The target is a CYTH domain-containing protein from the Terrabacteria group.

Target sequence: MRNLELKVRCENEEKFRVIEWLAQEHGAIYMRTMKQRDTYFRVRQGRLKLREWWLEEPESFPLIKRSGHTEAEHEDELAGAELIYYKRPNKVGSRISDYDVKPELEPESLRSMLTKALRGTLVVVEKIRVLYEFGRTRIHLDTVKGLGTFVELETIIGKATSLEDAKTEHQIVITFLGLDILSPIASSYSDLLIHA

Starting nanobody, numbered sequentially along the chain: QVQLVESGGGLVQAGGSLRLSCAASGRDFSTYIMGWFRQAPGKERDIVAAISPVTGSTYYADSVKGRFTISRDNAKNTVYLQMNSLKPEDTAVYYCNAQAVDIVILKFYKSWGQGTQVTVSS

Predicted starting complex, target first:
């Protein structure tokens, strides 16, 4: 799986909420709100993480209604987990990422095994993610514990979407969300937390 | 493609009211998200309010909620901003904005008006 990606920091909380409204009103579809816990492991190349997530109750405009923060770390039932390996160039602006994703049914056992095998965890990233989709583009509205608020776009590159078509759609989404005036981020959330 | 002309700006005392109008010319006015933005000297242009063409859903900046009302009249191809309880910090050039995505051809359309000055004196 390959994605064309952009990550920007959005320090203005009001602008973060207006981006949600713009996404929906330009035809992006609300999919879900998730709490995510990404456990990163030390690897020689790329990024290896175990992602665990929990679903929140659906609502229209979750960011507008929440005013941009998480109440408590209350967890009901794990909705899913995945082992994710990817490579991404460390450069500012839009870039291609190549992903391998494996569903995981027993994430605690896998986390323990990988912690032993890979000399511990590198970092744990916790976030609330609001997901919208526009065509092949995932619009991630992230509130990241210890880091603040970010917008991440992921446009799928595959047999139904050429690189050129992905670039065109990706740019349309950047433009109608007004992301071109925000600060693009080259670093992963894991890197930002390690160096914070 | 739509052309936008704002009107209704002017000088008003704090606590007063003003109604801005934005006349649109061109095809398909009823398909555009219409909005009002403002720019004070030395500051960036910020959203004030917006209104959806399909649902009639509205968005308001926190600084204007409860004081400003956006509305549209598709028969007149016009969008309005009713501004009540005006404050000196509302002083800015106000711009009308129109936006639409054609998802069939994957094209984004955006137009701005020339702007209208609103000045609120204490």
């Amino acid at each position: 799986m390959r994605n064309l990606e952009l990550k920007v920091r959005c320090e203005n909380e009001e602008k973060f909420r207006v981006i949600e409204w713009l996404a929906q009103e330009h035809g992006a579809i609300y999919m879900r709100t998730m709490k995510q816990r990404d456990t990163y492991f030390r690897v020689r190349q790329g990024r290896l993480k175990l992602r665990e997530w929990w679903l929140e109750e659906p609502e229209s405009f979750p960011l507008i209604k929440r005013s941009g923060h998480t109440e408590a770390e209350h967890e009901d039932e794990l909705a899913g987990a995945e082992l994710i390996y990817y490579k991404r160039p460390n450069k500012v602006g839009s870039r291609i990422s190549d992903y391998d994703v494996k569903p995981e049914l027993e994430p605690e056992s896998l986390r323990s095994m990988l912690t032993k095998a890979l000399r511990g965890t590198l970092v744990v990233v916790e976030k609330i993610r609001v997901l919208y989709e526009f065509g092949r583009t995932r619009i991630h509205l992230d509130t990241v514990k210890g880091l603040g608020t970010f917008v991440e776009l992921e446009t799928i590159i595959g047999k139904a979407t050429s690189l050129e078509d992905a670039k065109t759609e990706h740019q349309i989404v950047i433009t109608f969300l007004g992301l071109d005036i925000l600060s693009p981020i080259a670093s992963s959330y894991s890197d930002l937390l390690i160096h914070a | 493609q739509v052309q936008l002309v704002e009107s209704g700006g002017g000088l008003v005392q704090a606590g007063g009211s003003l109604r801005l109008s934005c006349a649109a010319s061109g095809r398909d006015f009823s398909t555009y998200i219409m909005g009002w933005f403002r720019q004070a000297p030395g500051k960036e242009r910020d959203i004030v309010a917006a209104i959806s063409p399909v649902t009639g859903s509205t968005y308001y900046a926190d600084s204007v909620k409860g004081r400003f009302t956006i509305s549209r009249d598709n028969a007149k191809n016009t969008v309005y901003l009713q501004m009540n309880s005006l404050k000196p910090e509302d002083t800015a050039v106000y711009y009308c904005n129109a936006q639409a995505v054609d998802i069939v051809i994957l094209k984004f359309y955006k137009s701005w008006g020339q702007g209208t000055q609103v000045t609120v004196s204490s």

All structures and outcomes here are computer predictions, and none was measured in an assay.

## L106->H

L106, in the binder's CDR3, rests against the target's F134, E169 and I172. With histidine there, the variant is expected to be a weaker binder than the starting design, which serves as the baseline. The prediction cannot place it reliably on the target. A rigid, polar ring may fit poorly where leucine meets largely nonpolar surface.

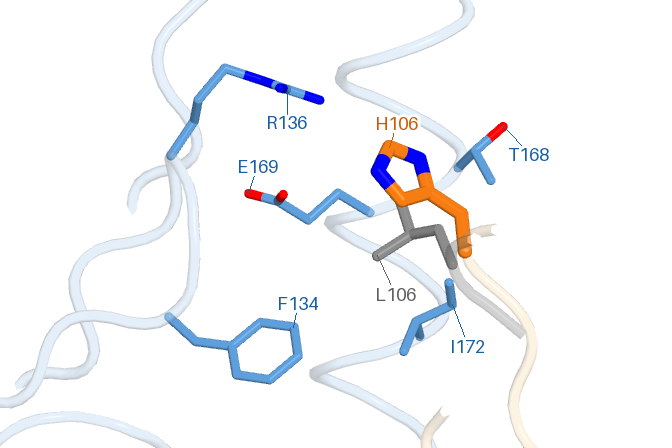
L106->H near the target's F134, E169 and I172, with the old side chain gray, the new one orange and target residues blue. Throughout, dashed lines are the polar contacts of just the one model drawn; some don't hold up in repeat predictions, and the text doesn't count them.

## L106->N

The same leucine, with its contacts to the target's F134, E169 and I172, becomes asparagine. The calculation finds little difference, and the baseline stays. N106 retains contact only with I172, and elsewhere the binder's D62 loses its packing and backbone hydrogen bond with the target's E14. Asparagine is close to leucine in size, which may make it easier to accommodate than histidine.

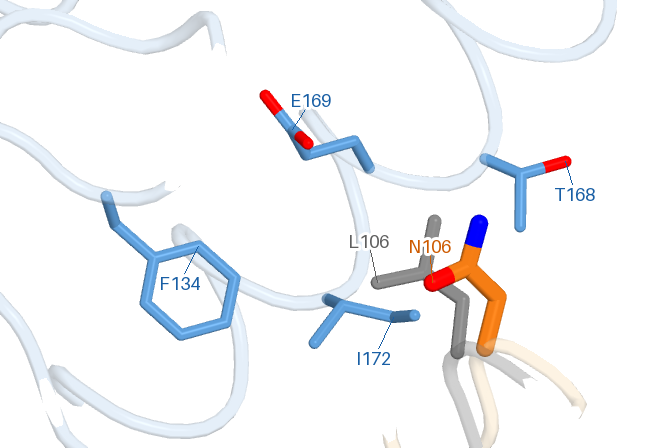
L106->N beside the target's F134, T168, E169 and I172.

## T55->D + D102->N + I105->T

The binder's T55, in CDR2, grazes the target's E25, while D102 and I105 in CDR3 have no consistent partners. Together these swaps are strongly disfavored by the calculation, and no dependable complex emerges. D55 could be repelled by the negative charge of E25, but the CDR3 swaps could also disturb their loop.

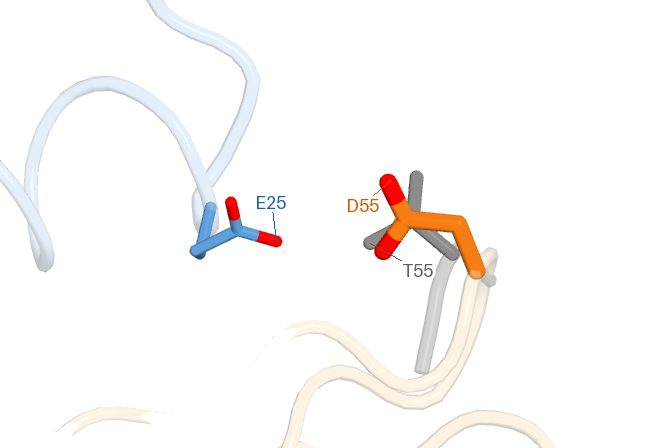
T55->D beside the target's E25, with the variant overlaid on the baseline pose.

## I33->Y

In CDR1, the binder's I33 nestles against W21, E25 and H26 on a target helix. Tyrosine here is expected to give a much weaker binder, whose position on the target is uncertain. The likely reason is that this space suits a compact hydrocarbon side chain and cannot hold a long aromatic one.

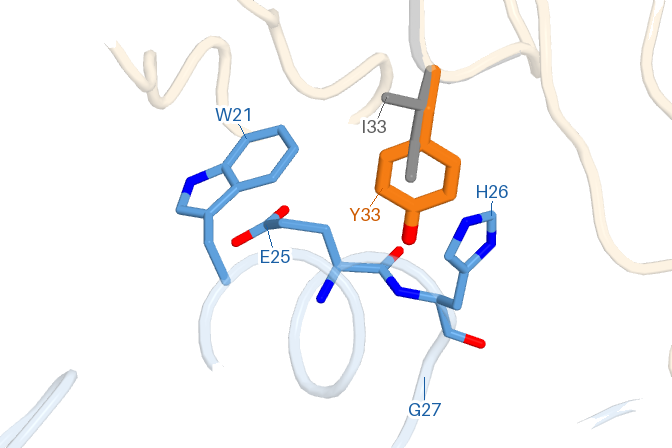
I33->Y near the target's W21, E25 and H26, overlaid on the baseline pose.

## Q99->G + V101->I + L106->K

These swaps all fall in the binder's CDR3. Q99 hydrogen-bonds to the target's H26, V101 contacts H26 and F176, and L106 lies against F134, E169 and I172. The calculation strongly disfavors the combination and settles on no reliable arrangement. Glycine gives up a side-chain hydrogen bond, isoleucine adds bulk and lysine brings charge to a partly greasy surface, so any of them could be responsible.

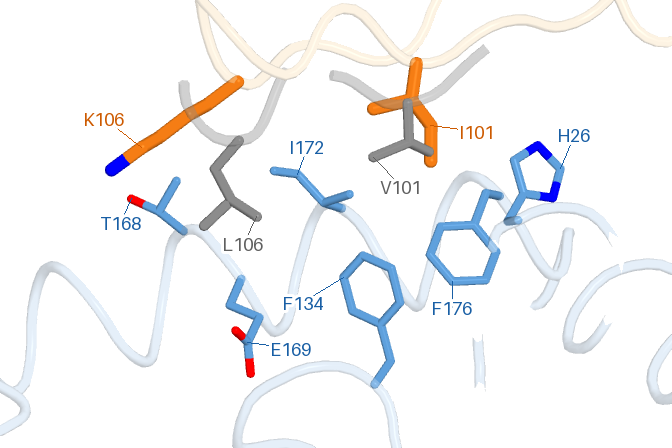
V101->I and L106->K with the target's H26, F134, E169, I172 and F176.

## F108->L

The binder's F108, in CDR3, leans on I172, T175 and F176 of a second target helix. The leucine variant is expected to be a stronger binder and becomes the baseline. L108 keeps the contacts with I172 and T175, though not with F176 in this model. Leucine is still hydrophobic but smaller and more flexible, and it may let the loop settle more comfortably against the helix. A shorter list of contacts need not mean a poorer fit.

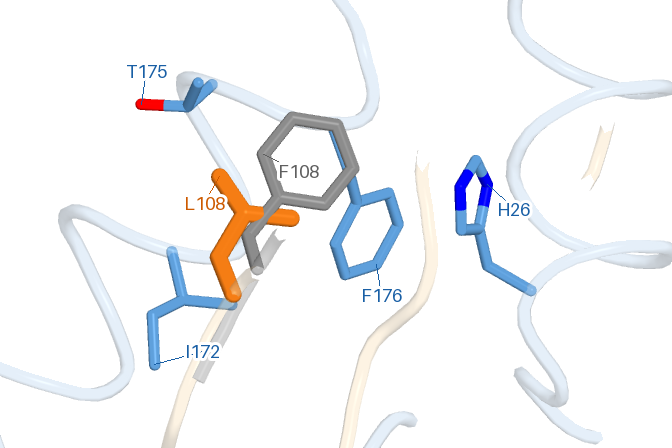
F108->L beside the target's I172, T175 and F176.

## L106->N with L108 in place

In the current baseline, the binder's L106 contacts the target's E169, and it again becomes asparagine. This time the swap is disfavored by the calculation. N106 touches I172 instead, and the binder's D62 no longer lies against the target's E14. The contacts do not clearly explain why the earlier result differs. Perhaps leucine matters more once its neighbor at 108 is smaller, since a swap's effect can depend on its background.

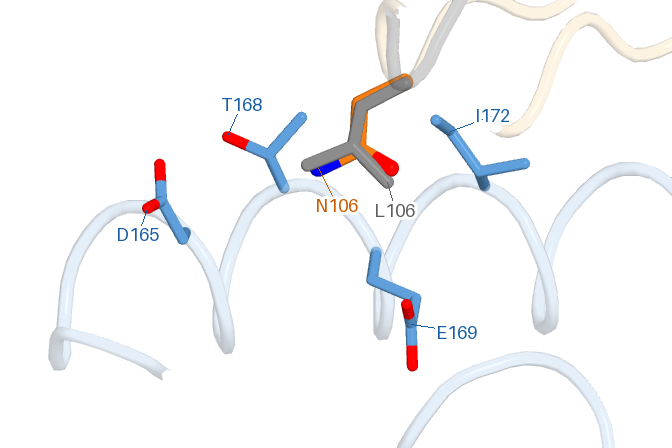
L106->N near the target's D165, T168, E169 and I172.

## A100->V

A100 in the binder's CDR3 makes no lasting contact with the target. With valine in its place, the variant is expected to be a far weaker binder, and its docking becomes unreliable. Target contacts offer no explanation. The branched side chain may crowd the nanobody itself and shift the loop that presents V101 and L108.

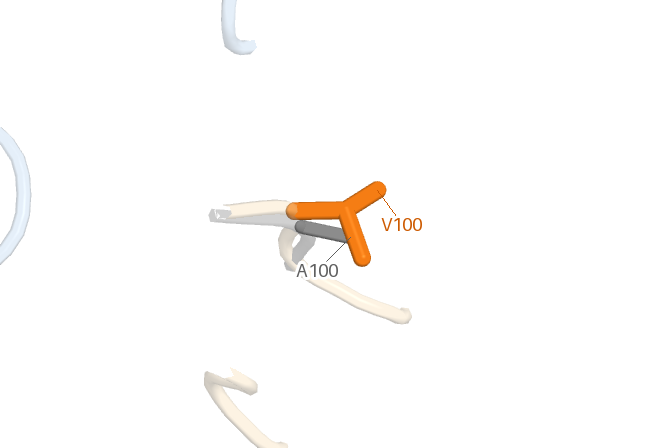
A100->V, with no target residue close enough to be drawn.

## S52->T

The binder's S52, in CDR2, sits against the target's E25 and hydrogen-bonds to it. Threonine is strongly disfavored by the calculation, which yields no trustworthy placement. Because threonine keeps the hydroxyl and adds only a methyl group, the result suggests that there is very little room here.

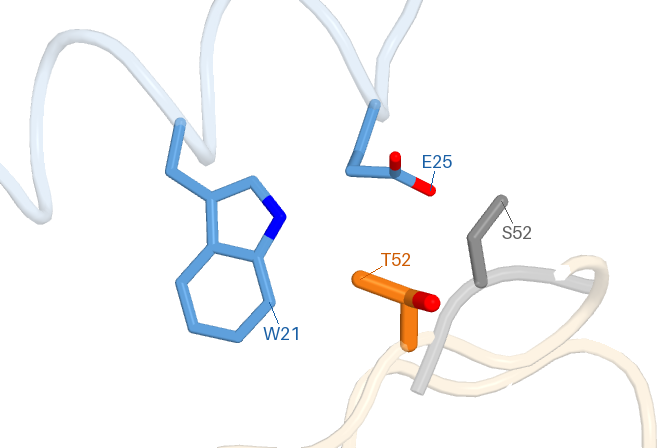
S52->T beside the target's W21 and E25.

## S52->N + Q99->P + V101->K

In the baseline, the binder's S52 hydrogen-bonds to the target's E25, and Q99 only brushes H26, T175 and F176. V101 is tucked among the target's H26, F134, I172 and F176. A much weaker binder is expected from these swaps, and the complex is poorly defined. Asparagine enlarges position 52, proline constrains the backbone and lysine puts charge into a hydrophobic cluster. Each is a plausible cause, and this variant cannot separate them.

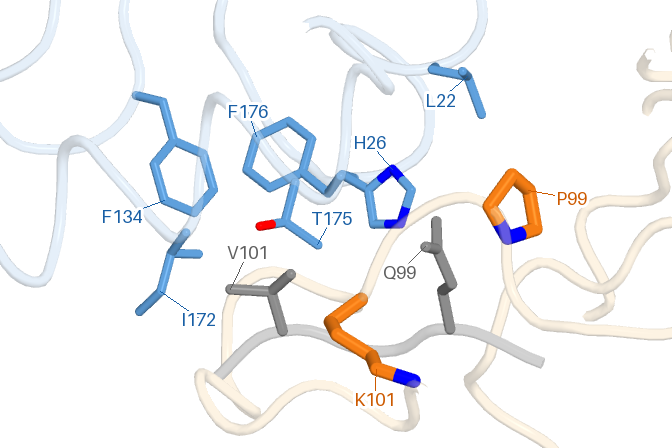
V101->K and Q99->P near the target's H26, F134, I172 and F176, overlaid on the baseline pose.

## L108->K

The binder's L108 covers the target's I172 and T175. Lysine is heavily disfavored by the calculation, leaving the binding mode unresolved. Phenylalanine and leucine both support a complex here, so the position probably needs a nonpolar side chain. Burying a charge without a partner is generally costly.

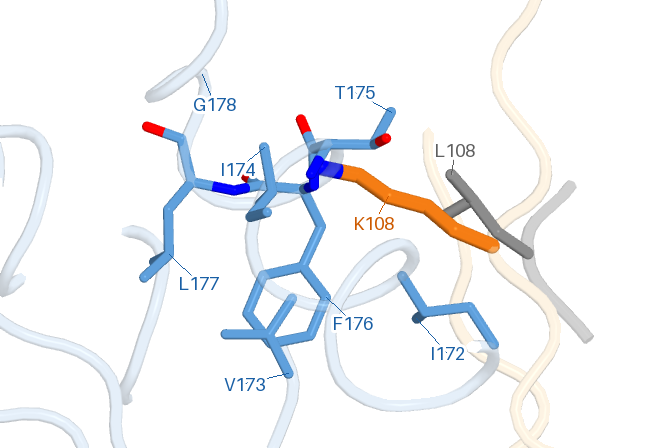
L108->K near the target's I172, T175 and F176, overlaid on the baseline pose.

## S57->I

S57 in the binder's CDR2 forms a hydrogen bond with the target's W21. The isoleucine variant is expected to be a much weaker binder and has no convincing docked structure. Isoleucine lacks serine's hydroxyl and takes more space, so lost bonding, crowding or both may be at work. Being next to a tryptophan does not by itself make a position suit a hydrophobic residue.

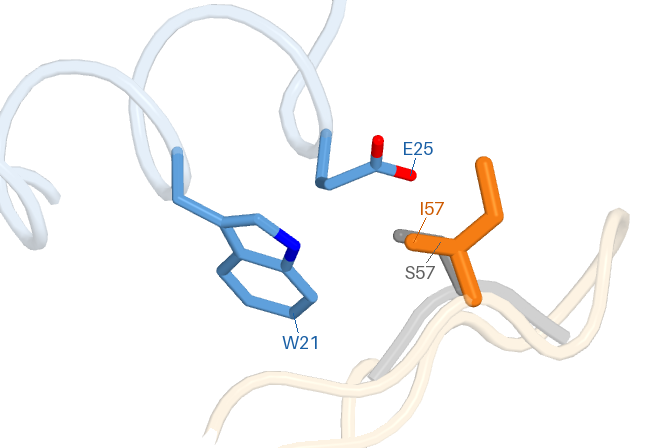
S57->I near the target's W21 and E25, overlaid on the baseline pose.

## K110->I

Toward the end of CDR3, the binder's K110 makes only glancing contact with the target's T175. The calculation favors isoleucine, and the swap is carried forward into the baseline. I110 touches T175 just as lightly. Elsewhere, the binder's E44 loses a salt bridge to the target's K15, and its Y59 loses a hydrogen bond to the backbone of the target's E14. These changes do not account for the gain, although a branched, uncharged residue might steady the loop.

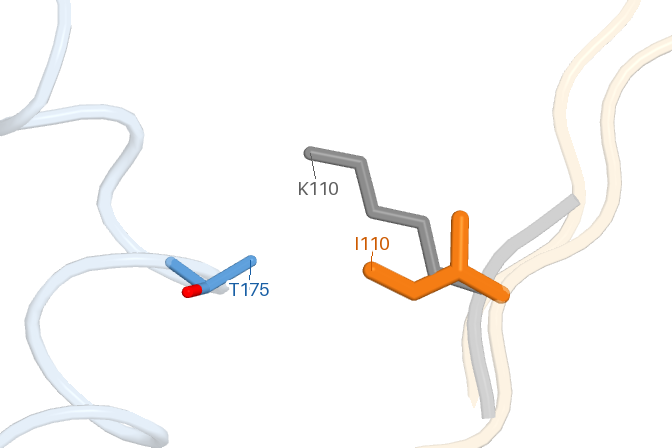
K110->I beside the target's T175.

## A50->V + I51->F + S52->F

Along the binder's CDR2, A50 lies against the target's W21, I51 skims the same residue, and S52 hydrogen-bonds to E25. Enlarging all three is expected to make a far weaker binder, with no clear placement on the target. Crowding against the helix seems likely, given that even threonine fares badly at 52, but no single swap can be blamed.

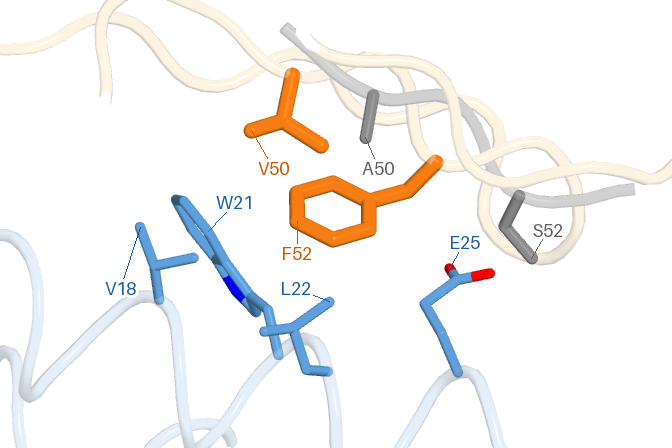
S52->F and A50->V with the target's V18, W21, L22 and E25.

## I51->W

The binder's I51, at the fringe of the target's W21, becomes tryptophan. Predicted binding is essentially unchanged, so the baseline keeps isoleucine. W51 also only skims W21. Nearby, the binder's S52 and T55 gain contact with the target's W21 and E25 respectively, and its Y59 hydrogen-bonds to E14, all without a net benefit. The side chain at 51 probably points away from the interface, which would explain why so much bulk is tolerated.

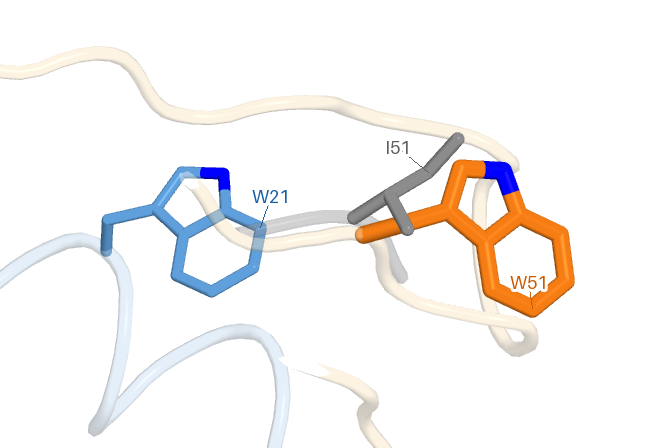
I51->W near the target's W21.

## S52->G + V54->K + Y59->F

Within the binder's CDR2, S52 hydrogen-bonds to the target's E25, V54 has no regular partner, and Y59 lies across V18 and W21. This combination is favored by the calculation and becomes the baseline.

G52 only lightly touches W21 and E25, K54 stays clear of the target, and F59 adds R17 to its contacts with V18 and W21. The binder's L106 also gains the target's T168, while its I47 and D62 lose their packing with V18 and E14 respectively. Glycine may relieve a tight spot, in keeping with the poor showing of every variant with a larger residue at 52. Phenylalanine preserves the ring that covers the helix. The gain belongs to the set, since none of these swaps is tested alone.

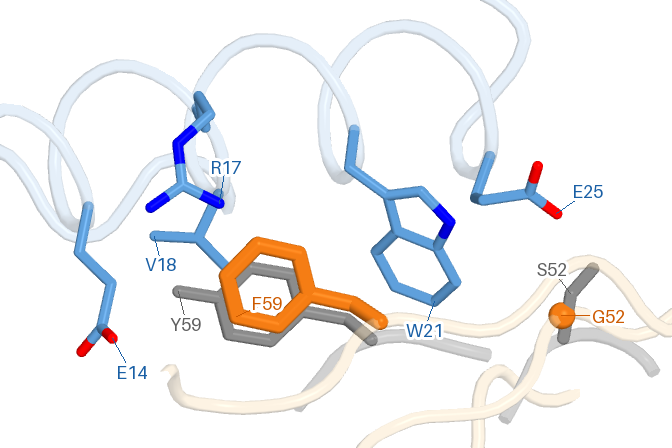
Y59->F and S52->G with the target's R17, V18, W21 and E25.

## I33->M + G52->M + I110->D

The binder's I33 contacts the target's W21, E25 and H26, while G52 grazes W21 and E25, and I110 grazes T175. The variant is expected to be a much weaker binder, and the prediction finds no secure way to dock it. The methionines lengthen side chains facing the same helix, and aspartate puts a charge back at 110. Crowding at 52 would fit earlier results, though the other swaps may contribute.

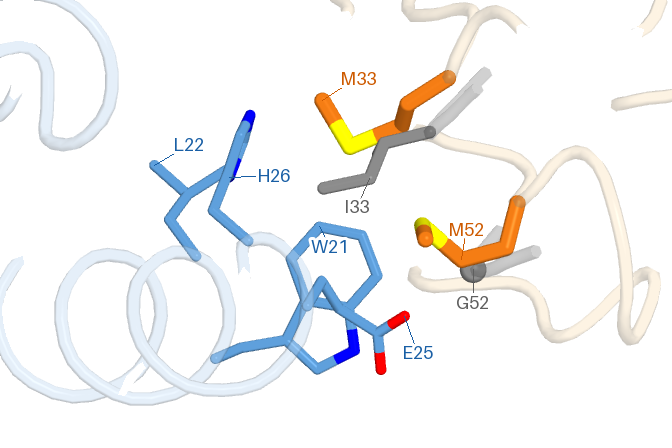
I33->M and G52->M near the target's W21, L22, E25 and H26.

## I33->K

The binder's I33, still seated against the target's W21, E25 and H26, becomes lysine. The calculation strongly disfavors this swap and gives no credible complex. Although E25 offers an opposite charge, a long, charged chain probably cannot replace isoleucine's close fit beside W21. Tyrosine's result points to the same need for a compact nonpolar residue.

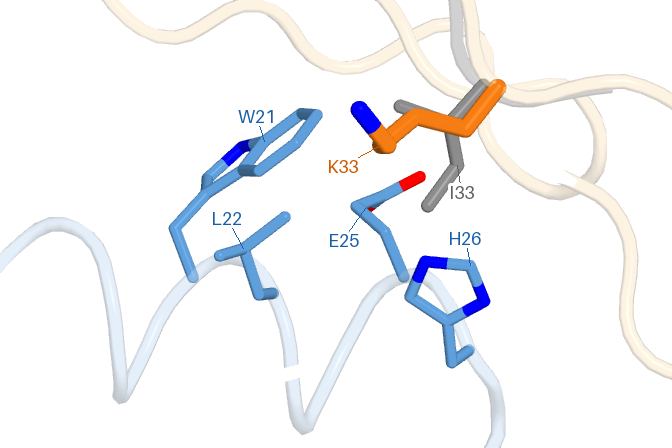
I33->K near the target's W21, L22, E25 and H26.

## What this target wants

The best design overall carries S52->G + V54->K + Y59->F + F108->L + K110->I. It is expected to be a much stronger binder than the starting nanobody, although its interface is predicted with only moderate confidence.

Final sequence: QVQLVESGGGLVQAGGSLRLSCAASGRDFSTYIMGWFRQAPGKERDIVAAIGPKTGSTFYADSVKGRFTISRDNAKNTVYLQMNSLKPEDTAVYYCNAQAVDIVILKLYISWGQGTQVTVSS

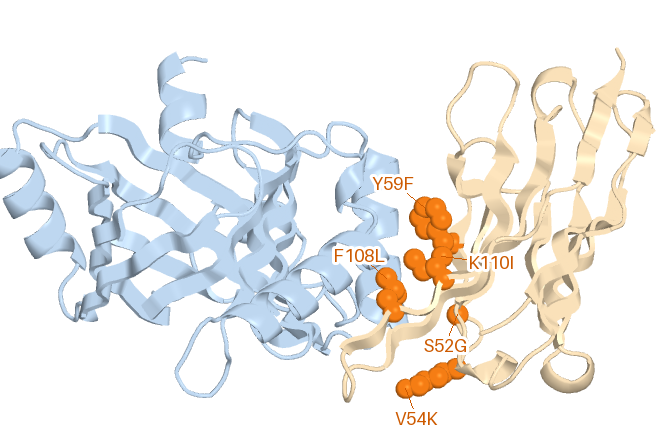
The final complex, with the target pale blue, the binder pale orange and side chains that differ from the start as orange spheres.

The predictions favor a close fit to two neighboring parts of the target. On the helix bearing W21, they favor the binder's compact, hydrophobic I33 against W21, E25 and H26, a serine at 57 to hydrogen-bond with W21, and a very small residue at 52. The binder's small A50 also meets W21, and an aromatic ring at 59 covers R17, V18 and W21. Its framework residue D62 forms a salt bridge with the target's R17, a contact never tested by a swap.

The other part comprises the target's strand residue F134 and the helix from T168 to F176, where the predictions favor aliphatic side chains from CDR3. In the final model, the binder's V101 and I103 meet F134, L106 rests on T168 and E169, and L108 contacts I172, T175 and F176. Leucine is preferred to phenylalanine at 108, and isoleucine to lysine at the peripheral position 110.

The predictions argue against extra bulk at binder positions 33, 52, 57 and 100, lysine at 33 or 108, and polar replacements for L106 in this design. Position 51 accepts a large side chain, but gains nothing from it.